The target is single-stranded DNA-binding protein.

Target sequence: MADINTATFTGRLGSDIELKCTQSGASVCSFSIAVERRKGKDEETATVDWIDCVAWRSTAEYLSTYYGKGRKIGVSGRLQTRIWEDKNGQKRKSVELIVESVTPCDSKRSDAAEQNVANIDHSDFEEIPGEDDLPF

Starting minibinder: SDEALAARLIRIIARHLRQILRENKDDPERAMAELRRSIVKSRAMHRQMAPPEVMERLDRALPYFEQQLLVLERREEARRAAAQ

This is the structural model for those sequences.
Amino acid sequence: MADINTATFTGRLGSDIELKCTQSGASVCSFSIAVERRKGKDEETATVDWIDCVAWRSTAEYLSTYYGKGRKIGVSGRLQTRIWEDKNGQKRKSVELIVESVTPCDSKRSDAAEQNVANIDHSDFEEIPGEDDLPF
Amino acid sequence: SDEALAARLIRIIARHLRQILRENKDDPERAMAELRRSIVKSRAMHRQMAPPEVMERLDRALPYFEQQLLVLERREEARRAAAQ
């Protein structure tokens, strides 16, 4: 049995979500959310932790459909680390949340979905409702 | 429009299901499990945000994909029986 690895955050998206595809056709997106810390008594603004997130497949497509810059979002999933070297030879560590579930936290709905529908690429789709010739 | 959004979401979901089949072509049992999981997940996620009319259209389309999974299961059972 693997170890427990789970994290849950709420925050606001720092940018619009760009849906990308791998060479094999899997959907992916990367984004960051601004997670505010509790403001201290003498602070005018809250400190923000930027949490890097990656979503795959249906989760990525869902996020690109409904979420955009500034939207409040709840995410949960597992943390994943990546070790890499910069051009100076120094080892760097990146930590990303691999998003497994999304919880809406904002009362505004549908506006981003309508805009994102206009941006969805049509070239990869087949006609599906009622189609009987699918291999499955 | 709600109609256009529903049509695009159905196409995206169908592409996803085909991707699962491609990724698991050598493991039909895993392919079937992943297809079921994906349909359940997609339905639950879209229910959170989709307008009611869009969700109604998705709810009509997704059982069709579930029936296609049953067809695949029956074909795999027949293939296994013939191999014995």
């Amino acid at each position: 049995m693997a170890d427990i690895n789970t994290a849950t955050f709420t925050g606001r998206l720092g940018s619009d979500i760009e849906l990308k595809c791998t060479q094999s056709g899997a959907s992916v997106c990367s984004f960051s959310i601004a997670v505010e810390r509790r403001k201290g008594k003498d602070e005018e603004t809250a400190t923000v932790d930027w949490i890097d997130c990656v979503a795959w497949r249906s989760t990525a497509e869902y996020l690109s459909t409904y979420y955009g810059k500034g939207r409040k979002i709840g995410v949960s999933g597992r943390l994943q680390t990546r070790i890499w070297e910069d051009k100076n030879g120094q080892k760097r560590k990146s930590v990303e949340l691999i998003v497994e579930s999304v919880t809406p936290c904002d009362s505004k709905r549908s506006d981003a979905a309508e805009q994102n529908v206009a941006n969805i690429d049509h070239s990869d789709f087949e006609e599906i409702p009622g189609e009987d010739d699918l291999p499955f | 429009s709600d109609e256009a959004l529903a049509a695009r979401l159905i196409r995206i979901i169908a592409r996803h299901l085909r991707q699962i089949l491609r990724e698991n072509k050598d493991d039909p049992e895993r392919a079937m499990a992943e297809l079921r999981r994906s349909i359940v997940k997609s339905r639950a996620m879209h229910r959170q945000m989709a307008p009611p009319e869009v969700m109604e259209r998705l709810d009509r389309a997704l059982p069709y994909f579930e029936q296609q999974l049953l067809v695949l299961e029956r074909r795999e059972e027949a293939r296994r029986a013939a191999a014995q």

All structures here are models, and every effect on binding is a computed estimate that no experiment has tested.

The first design carries p.Ile12Glu in the binder's helix 1 and is a poorer predicted binder than the starting sequence. Neither can be placed on the target with confidence, so contacts cannot explain the cost of trading a hydrophobic side chain for a charged one. The starting sequence remains the reference, the best design so far.

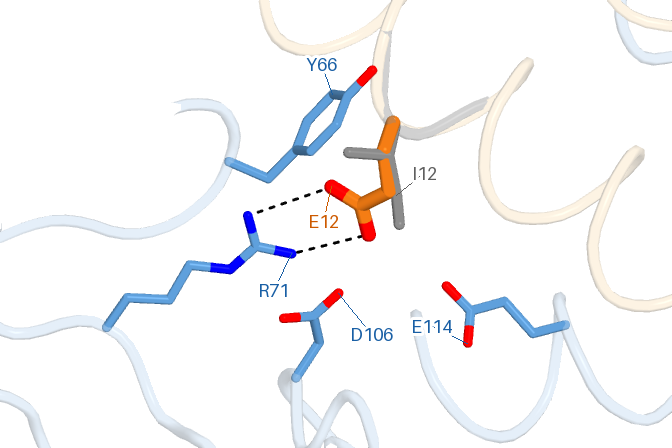
The p.Ile12Glu site near target Tyr66, Arg71, Asp106 and Glu114, with the old binder overlaid on the new pose (old side chain gray, new orange, target blue). Here and below, any dashes link polar atoms that lie close in one sampled model; the discussion ignores those that don't recur across predictions.

With p.His16Asn, also in helix 1, predicted affinity is much higher. The histidine version has no reliable placement, whereas Asn16 hydrogen-bonds to target Ser27, including its backbone, and rests against target Arg57. A compact amide can both donate and accept hydrogen bonds, which plausibly helps fix the helix against this strand. This design becomes the reference.

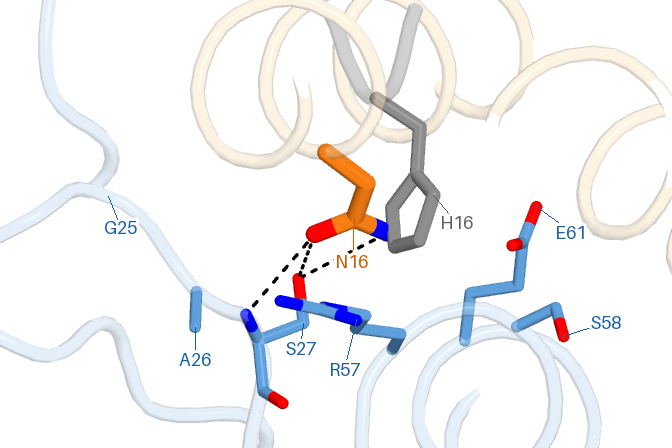
The p.His16Asn substitution with target Ser27, Arg57 and their neighbors.

In helix 3, p.Arg57Asn leaves predicted affinity about the same. The binder's Arg57, distinct from the target residue of that name, has no persistent contact with the target, and neither does the asparagine. The substitution is not kept.

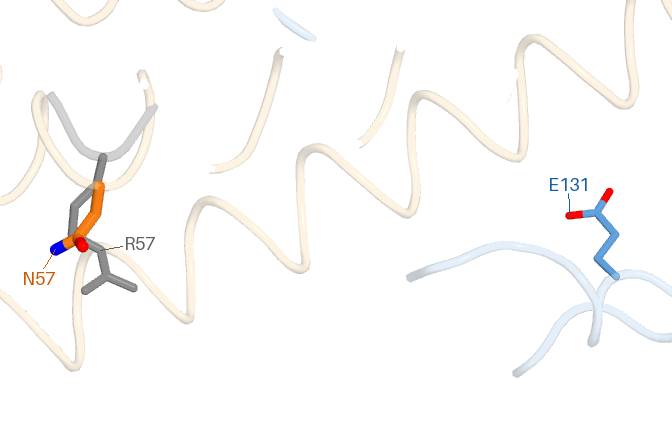
The binder's p.Arg57Asn substitution with target Glu131.

A design combining p.Asn16Tyr with p.His46Lys in helix 2 is expected to be a much weaker binder. In the reference, Asn16 bonds to target Ser27, while His46 hydrogen-bonds to target Glu61 and Tyr66 and lies against the Tyr66 side chain. The variant has no dependable binding position. Tyrosine may be too bulky, and lysine may fail to reproduce the histidine ring's geometry, but their effects cannot be separated. Both are discarded.

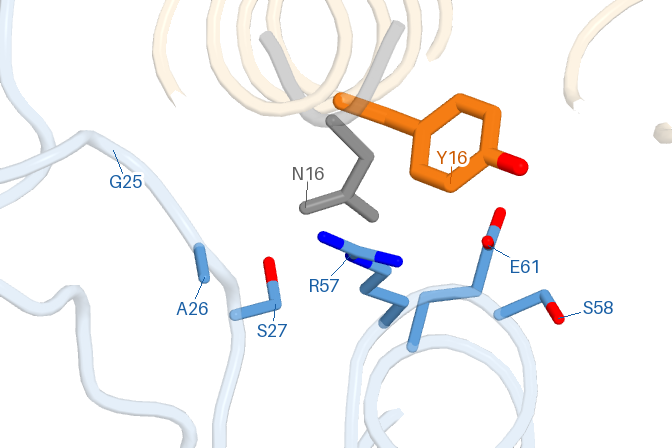
The p.Asn16Tyr substitution overlaid on the earlier pose, with target Ser27, Arg57 and Glu61.

Predicted affinity is essentially unchanged by p.Met49Gln in helix 2. The methionine nestles against target Tyr62, Tyr66, Pro104 and Arg109. Glutamine still touches Tyr62 and Tyr66 and adds hydrogen bonds to target Tyr62, Tyr67 and Arg71, while binder Leu72 loses target Phe136. The polar gains may simply offset the lost packing, and Met49 stays.

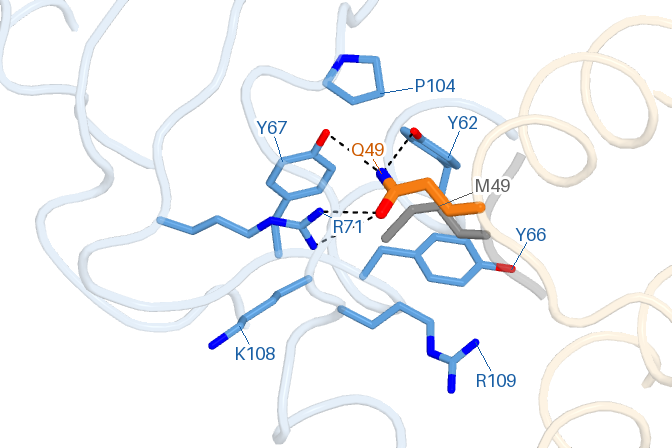
The p.Met49Gln substitution among target Tyr62, Tyr66, Tyr67, Arg71 and Pro104.

Together, p.Arg15Lys in helix 1 and p.Gln48Asn in helix 2 give a far poorer predicted binder. Arg15 lies against target Cys21 and Gly25 and hydrogen-bonds to target Ser27, and Gln48 touches target Pro104. After the substitutions, the binder's placement is uncertain. Both preserve the general chemistry but shorten the side chain, so reach may matter at either site. Neither is retained.

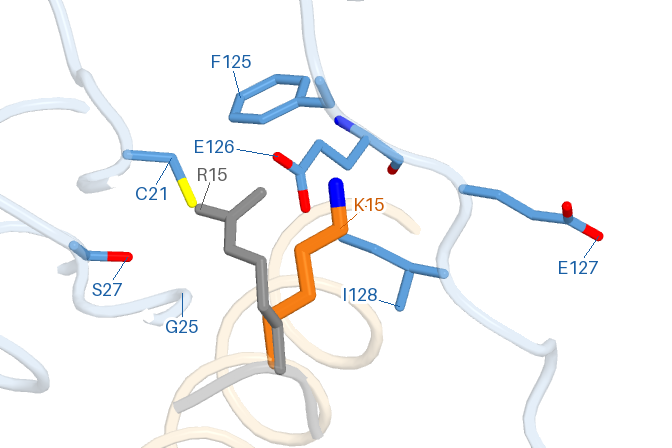
The p.Arg15Lys substitution overlaid on the earlier pose, with target Cys21, Gly25 and Ser27.

The design with p.Gln19Asp in helix 1 and p.Phe65Ser in helix 3 is about as good a predicted binder as the reference. Like the glutamine, Asp19 sits against target Ser24, Gly25 and Ala26. It also hydrogen-bonds to Ser24 and replaces a hydrogen bond to target Arg57 with a salt bridge. Ser65 gives up the phenylalanine's contact with target Leu134, and the binder shifts. The effects could be canceling or both small, and the reference stands.

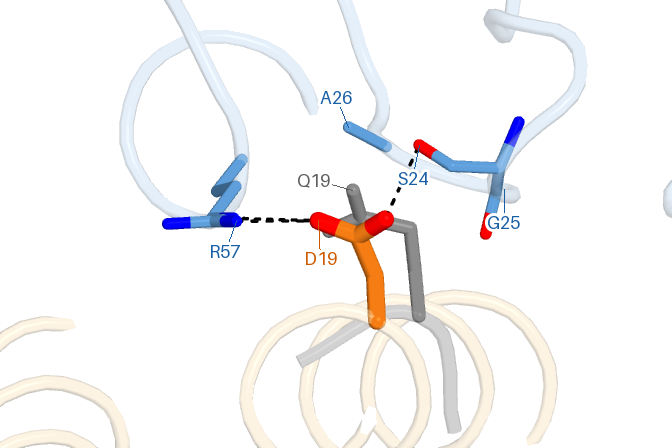
The p.Gln19Asp substitution with target Ser24, Gly25, Ala26 and Arg57.

Pairing p.Leu9Phe with p.Arg22Glu, both in helix 1, makes predicted affinity much lower. Leu9 rests on target Thr65, and Arg22 hydrogen-bonds to the backbone of target Ser24, but the variant cannot be positioned reliably. A phenyl ring might crowd Thr65, and glutamate cannot donate a hydrogen bond as arginine does. Either could be responsible, and both are dropped.

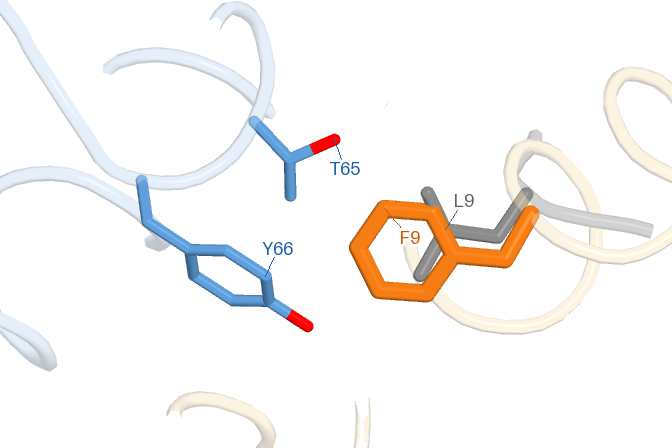
The p.Leu9Phe substitution overlaid on the earlier pose, with target Thr65 and Tyr66.

On its own, p.Phe65Arg makes little difference to predicted affinity. Arginine loses the phenylalanine's contact with target Leu134, and binder Leu69 parts from target Phe136. As the binder shifts, its Arg15 bonds to the backbone of target Gly25 and its His46 meets target Tyr62. Contact with the target's C-terminal tail therefore seems replaceable here. Phe65 remains.

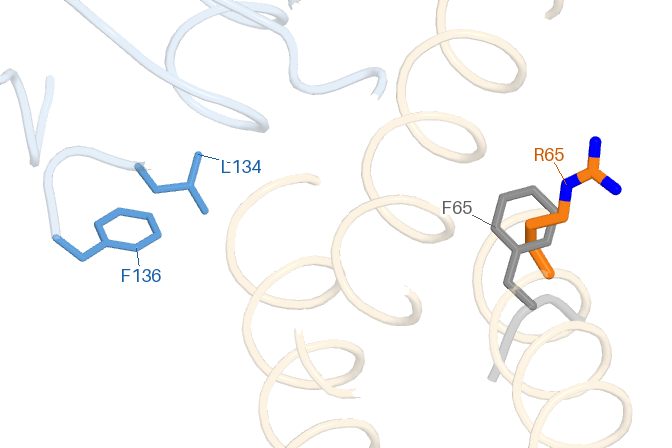
The p.Phe65Arg substitution with target Leu134 and Phe136.

The design bearing p.Arg18Lys in helix 1 is expected to bind about as well as the reference. Arg18 has no lasting target contact, and lysine only grazes target Pro129, Leu134 and Pro135. The charge is preserved and little interaction is added. The substitution is not adopted.

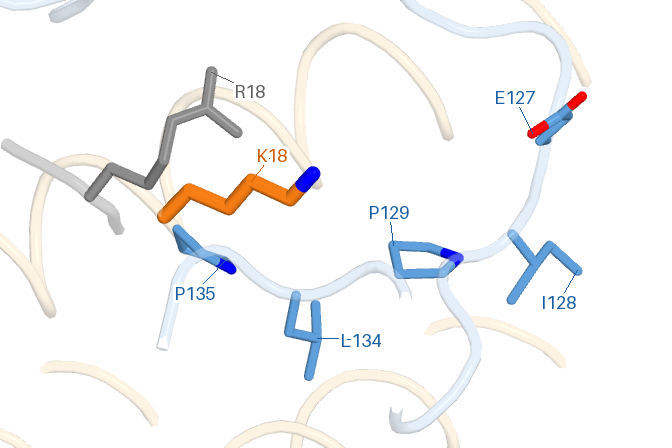
The p.Arg18Lys substitution near target Pro129, Leu134 and Pro135.

With p.Val40Gln and p.Met49Glu, both in helix 2, the design is expected to be a far weaker binder. Val40 makes no regular target contact, while Met49 lies against target Tyr62, Tyr66, Pro104 and Arg109. The variant finds no convincing position. Losing valine might disturb the binder's own packing, or a charge at position 49 might be costly, and this pair cannot tell us which. The reference is unchanged.

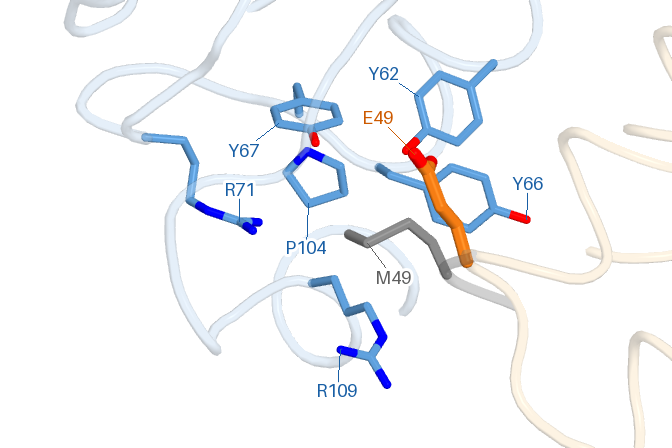
The p.Met49Glu substitution overlaid on the earlier pose, with target Tyr62, Tyr66, Tyr67 and Arg71.

The substitution p.Ala50Ile, in the loop after helix 2, yields a much poorer predicted binder. Alanine sits against target Tyr66, and with isoleucine the modeled placement becomes unreliable. A larger, branched side chain probably crowds the tyrosine or strains the loop, even though it is also hydrophobic. Ala50 is kept.

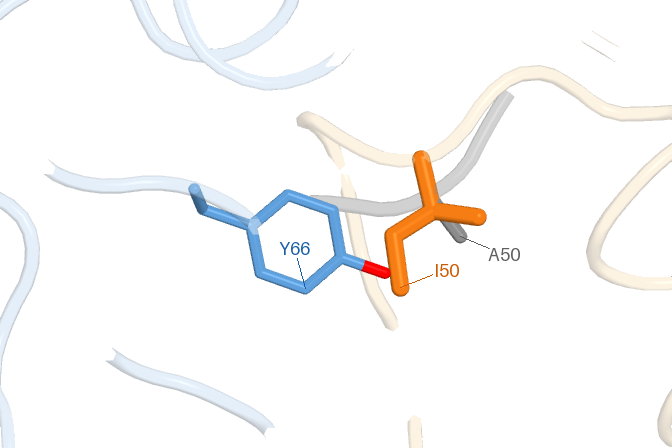
The p.Ala50Ile substitution overlaid on the earlier pose, with target Tyr66.

Predicted affinity is much higher with p.Glu3Arg in helix 1 and p.Ser38Glu in helix 2. Position 3 has no sustained target contact before or after. Ser38 only brushes target Ser58, whereas Glu38 lies against target Arg57 and hydrogen-bonds with Ser58, including its backbone. Ser58 begins a helix, where exposed backbone NH groups often welcome a carboxylate. Binder Arg75 also gains a salt bridge to target Glu131. The contacts point toward Glu38, though neither substitution is tested alone. Both enter the new reference.

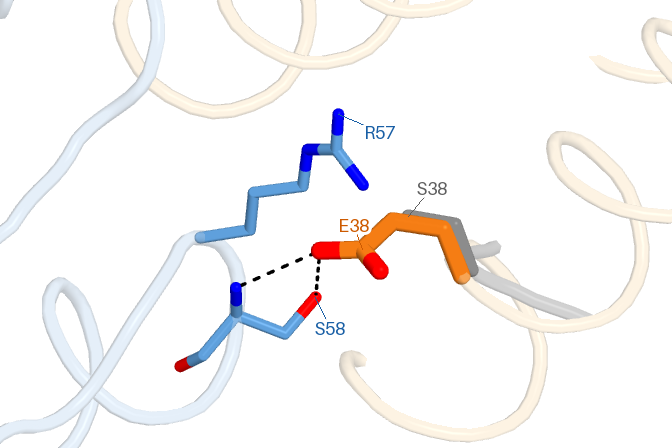
The p.Ser38Glu substitution with target Arg57 and Ser58.

A design with p.Ile12Phe is expected to be a weaker binder. Isoleucine touches target Leu19, and phenylalanine touches both Leu19 and target Glu61. Other contacts come and go, and notably binder Asn16 loses its hydrogen bond to the backbone of target Ser27. The larger ring may displace its neighbor one helical turn away. Ile12 stays, having now outperformed both a charged and an aromatic replacement in the predictions.

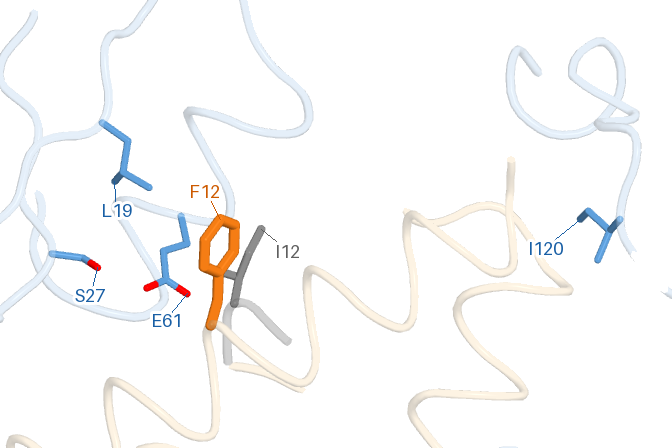
The p.Ile12Phe substitution with target Leu19, Ser27, Glu61 and Ile120.

Introducing p.Gln19Ser gives a better predicted binder. Serine preserves the glutamine's contacts with target Ser24, Gly25 and Ala26 and its hydrogen bond to target Arg57. Nearby, binder Arg22 and Glu23 now rest against Ser24, and Glu23 hydrogen-bonds to it, although binder Ala7 loses target Phe125. The smaller side chain may let the helix settle closer. Aspartate is also short and brought no gain, but it carried a charge and came with another substitution. The Ser19 design becomes the reference.

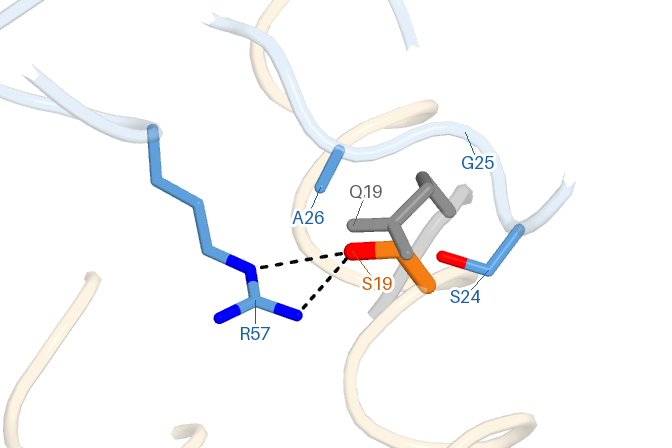
The p.Gln19Ser substitution with target Ser24, Gly25, Ala26 and Arg57.

When p.Glu38Phe is combined with p.Phe65Tyr, predicted affinity is far lower. Phe38 touches target Arg57, Ser58 and Glu61 but lacks the glutamate's hydrogen bonds to Ser58. Tyr65 merely skims target Pro135, where phenylalanine lay against target Leu134. The binder shifts, and its Arg15 loses the bond to the backbone of target Gly25. Since position 65 tolerated larger chemical changes earlier, losing Glu38 is the likelier cause, though it is not isolated. Neither substitution is carried forward.

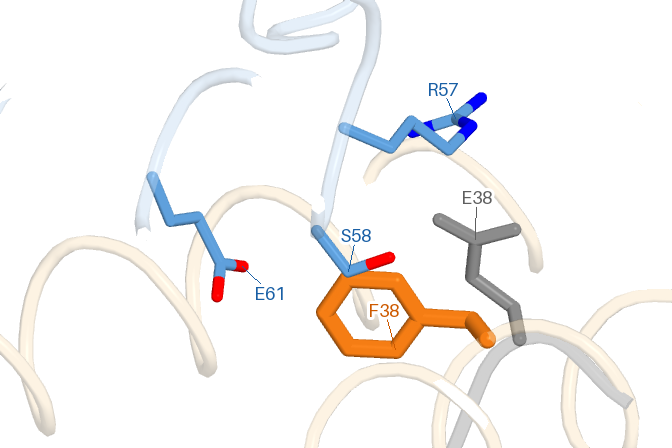
The p.Glu38Phe substitution with target Arg57, Ser58 and Glu61.

With p.Ile10Leu in helix 1, predicted affinity holds about level. Isoleucine has only a glancing contact with target Ile128, and leucine has no consistent one, while binder Ala14 picks up target Pro135. Exchanging these isomers at the edge of the interface appears to matter little, and Ile10 remains.

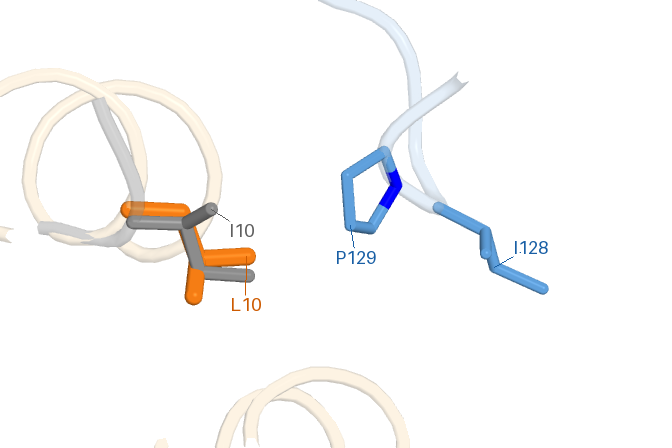
The p.Ile10Leu substitution near target Ile128 and Pro129.

The design carrying p.Ser42Glu and p.Met49Glu, both in helix 2, is expected to be a stronger binder. Glu42 gives up the serine's hydrogen bond to target Glu61 and rests on target Ser58, with its negative charge close to that of Glu61. Glu49 keeps the methionine's contacts with target Tyr62 and Tyr66, loses Pro104 and Arg109, and adds a hydrogen bond to target Tyr67 and a salt bridge to target Arg71. That charge pairing could outweigh repulsion at position 42, but the contributions are not separated. The earlier setback with Glu49 may thus reflect Gln40, although the rest of the binder has also changed. Both substitutions are kept.

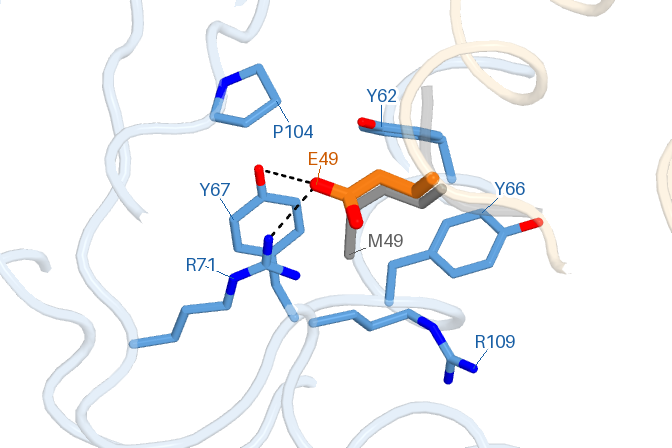
The p.Met49Glu substitution with target Tyr62, Tyr66, Tyr67 and Arg71.

This is the best design overall, a far better predicted binder than the starting sequence, with a confidently modeled interface. It carries p.Glu3Arg, p.His16Asn, p.Gln19Ser, p.Ser38Glu, p.Ser42Glu and p.Met49Glu.

Final minibinder: SDRALAARLIRIIARNLRSILRENKDDPERAMAELRREIVKERAMHRQEAPPEVMERLDRALPYFEQQLLVLERREEARRAAAQ

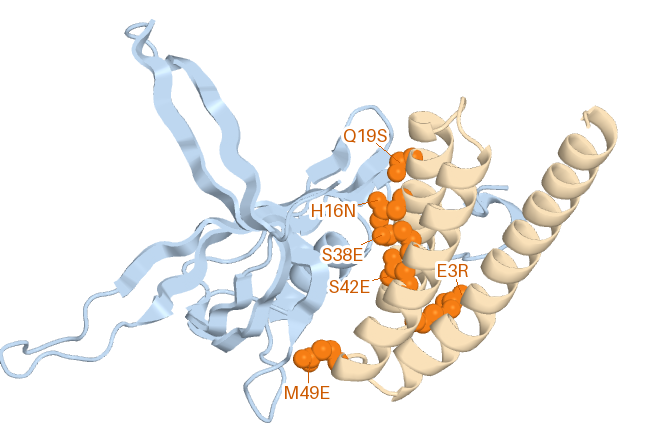
The final complex, with the target pale blue, the binder pale orange and side chains that differ from the start as orange spheres.

For this target, the predictions favor compact polar side chains where binder helix 1 meets target Ser24 to Ser27 and Arg57. Asn16 has the clearest support, followed by Ser19, with Arg15 and Arg22 supplying hydrogen bonds alongside them. On the same helix, aliphatic Leu9 and Ile12 cover target Thr65 and Leu19, respectively.

On binder helix 2, the models favor a hydrogen-bond acceptor such as Glu38 at target Ser58, His46 beside target Glu61 and Tyr66, and Glu49 reaching past the target's tyrosines to its Arg71. Support for these comes from paired substitutions, and Arg3 and Glu42 have no demonstrated benefit of their own. Binder positions 10, 18, 57 and 65 look more permissive.

The predictions argue against a negative charge or a phenyl ring at binder position 12, against extra bulk at position 50 and, less directly, against aromatic side chains at 9, 16 and 38. They favor side chains that fit while preserving the hydrogen bonds to target Ser27 and Ser58.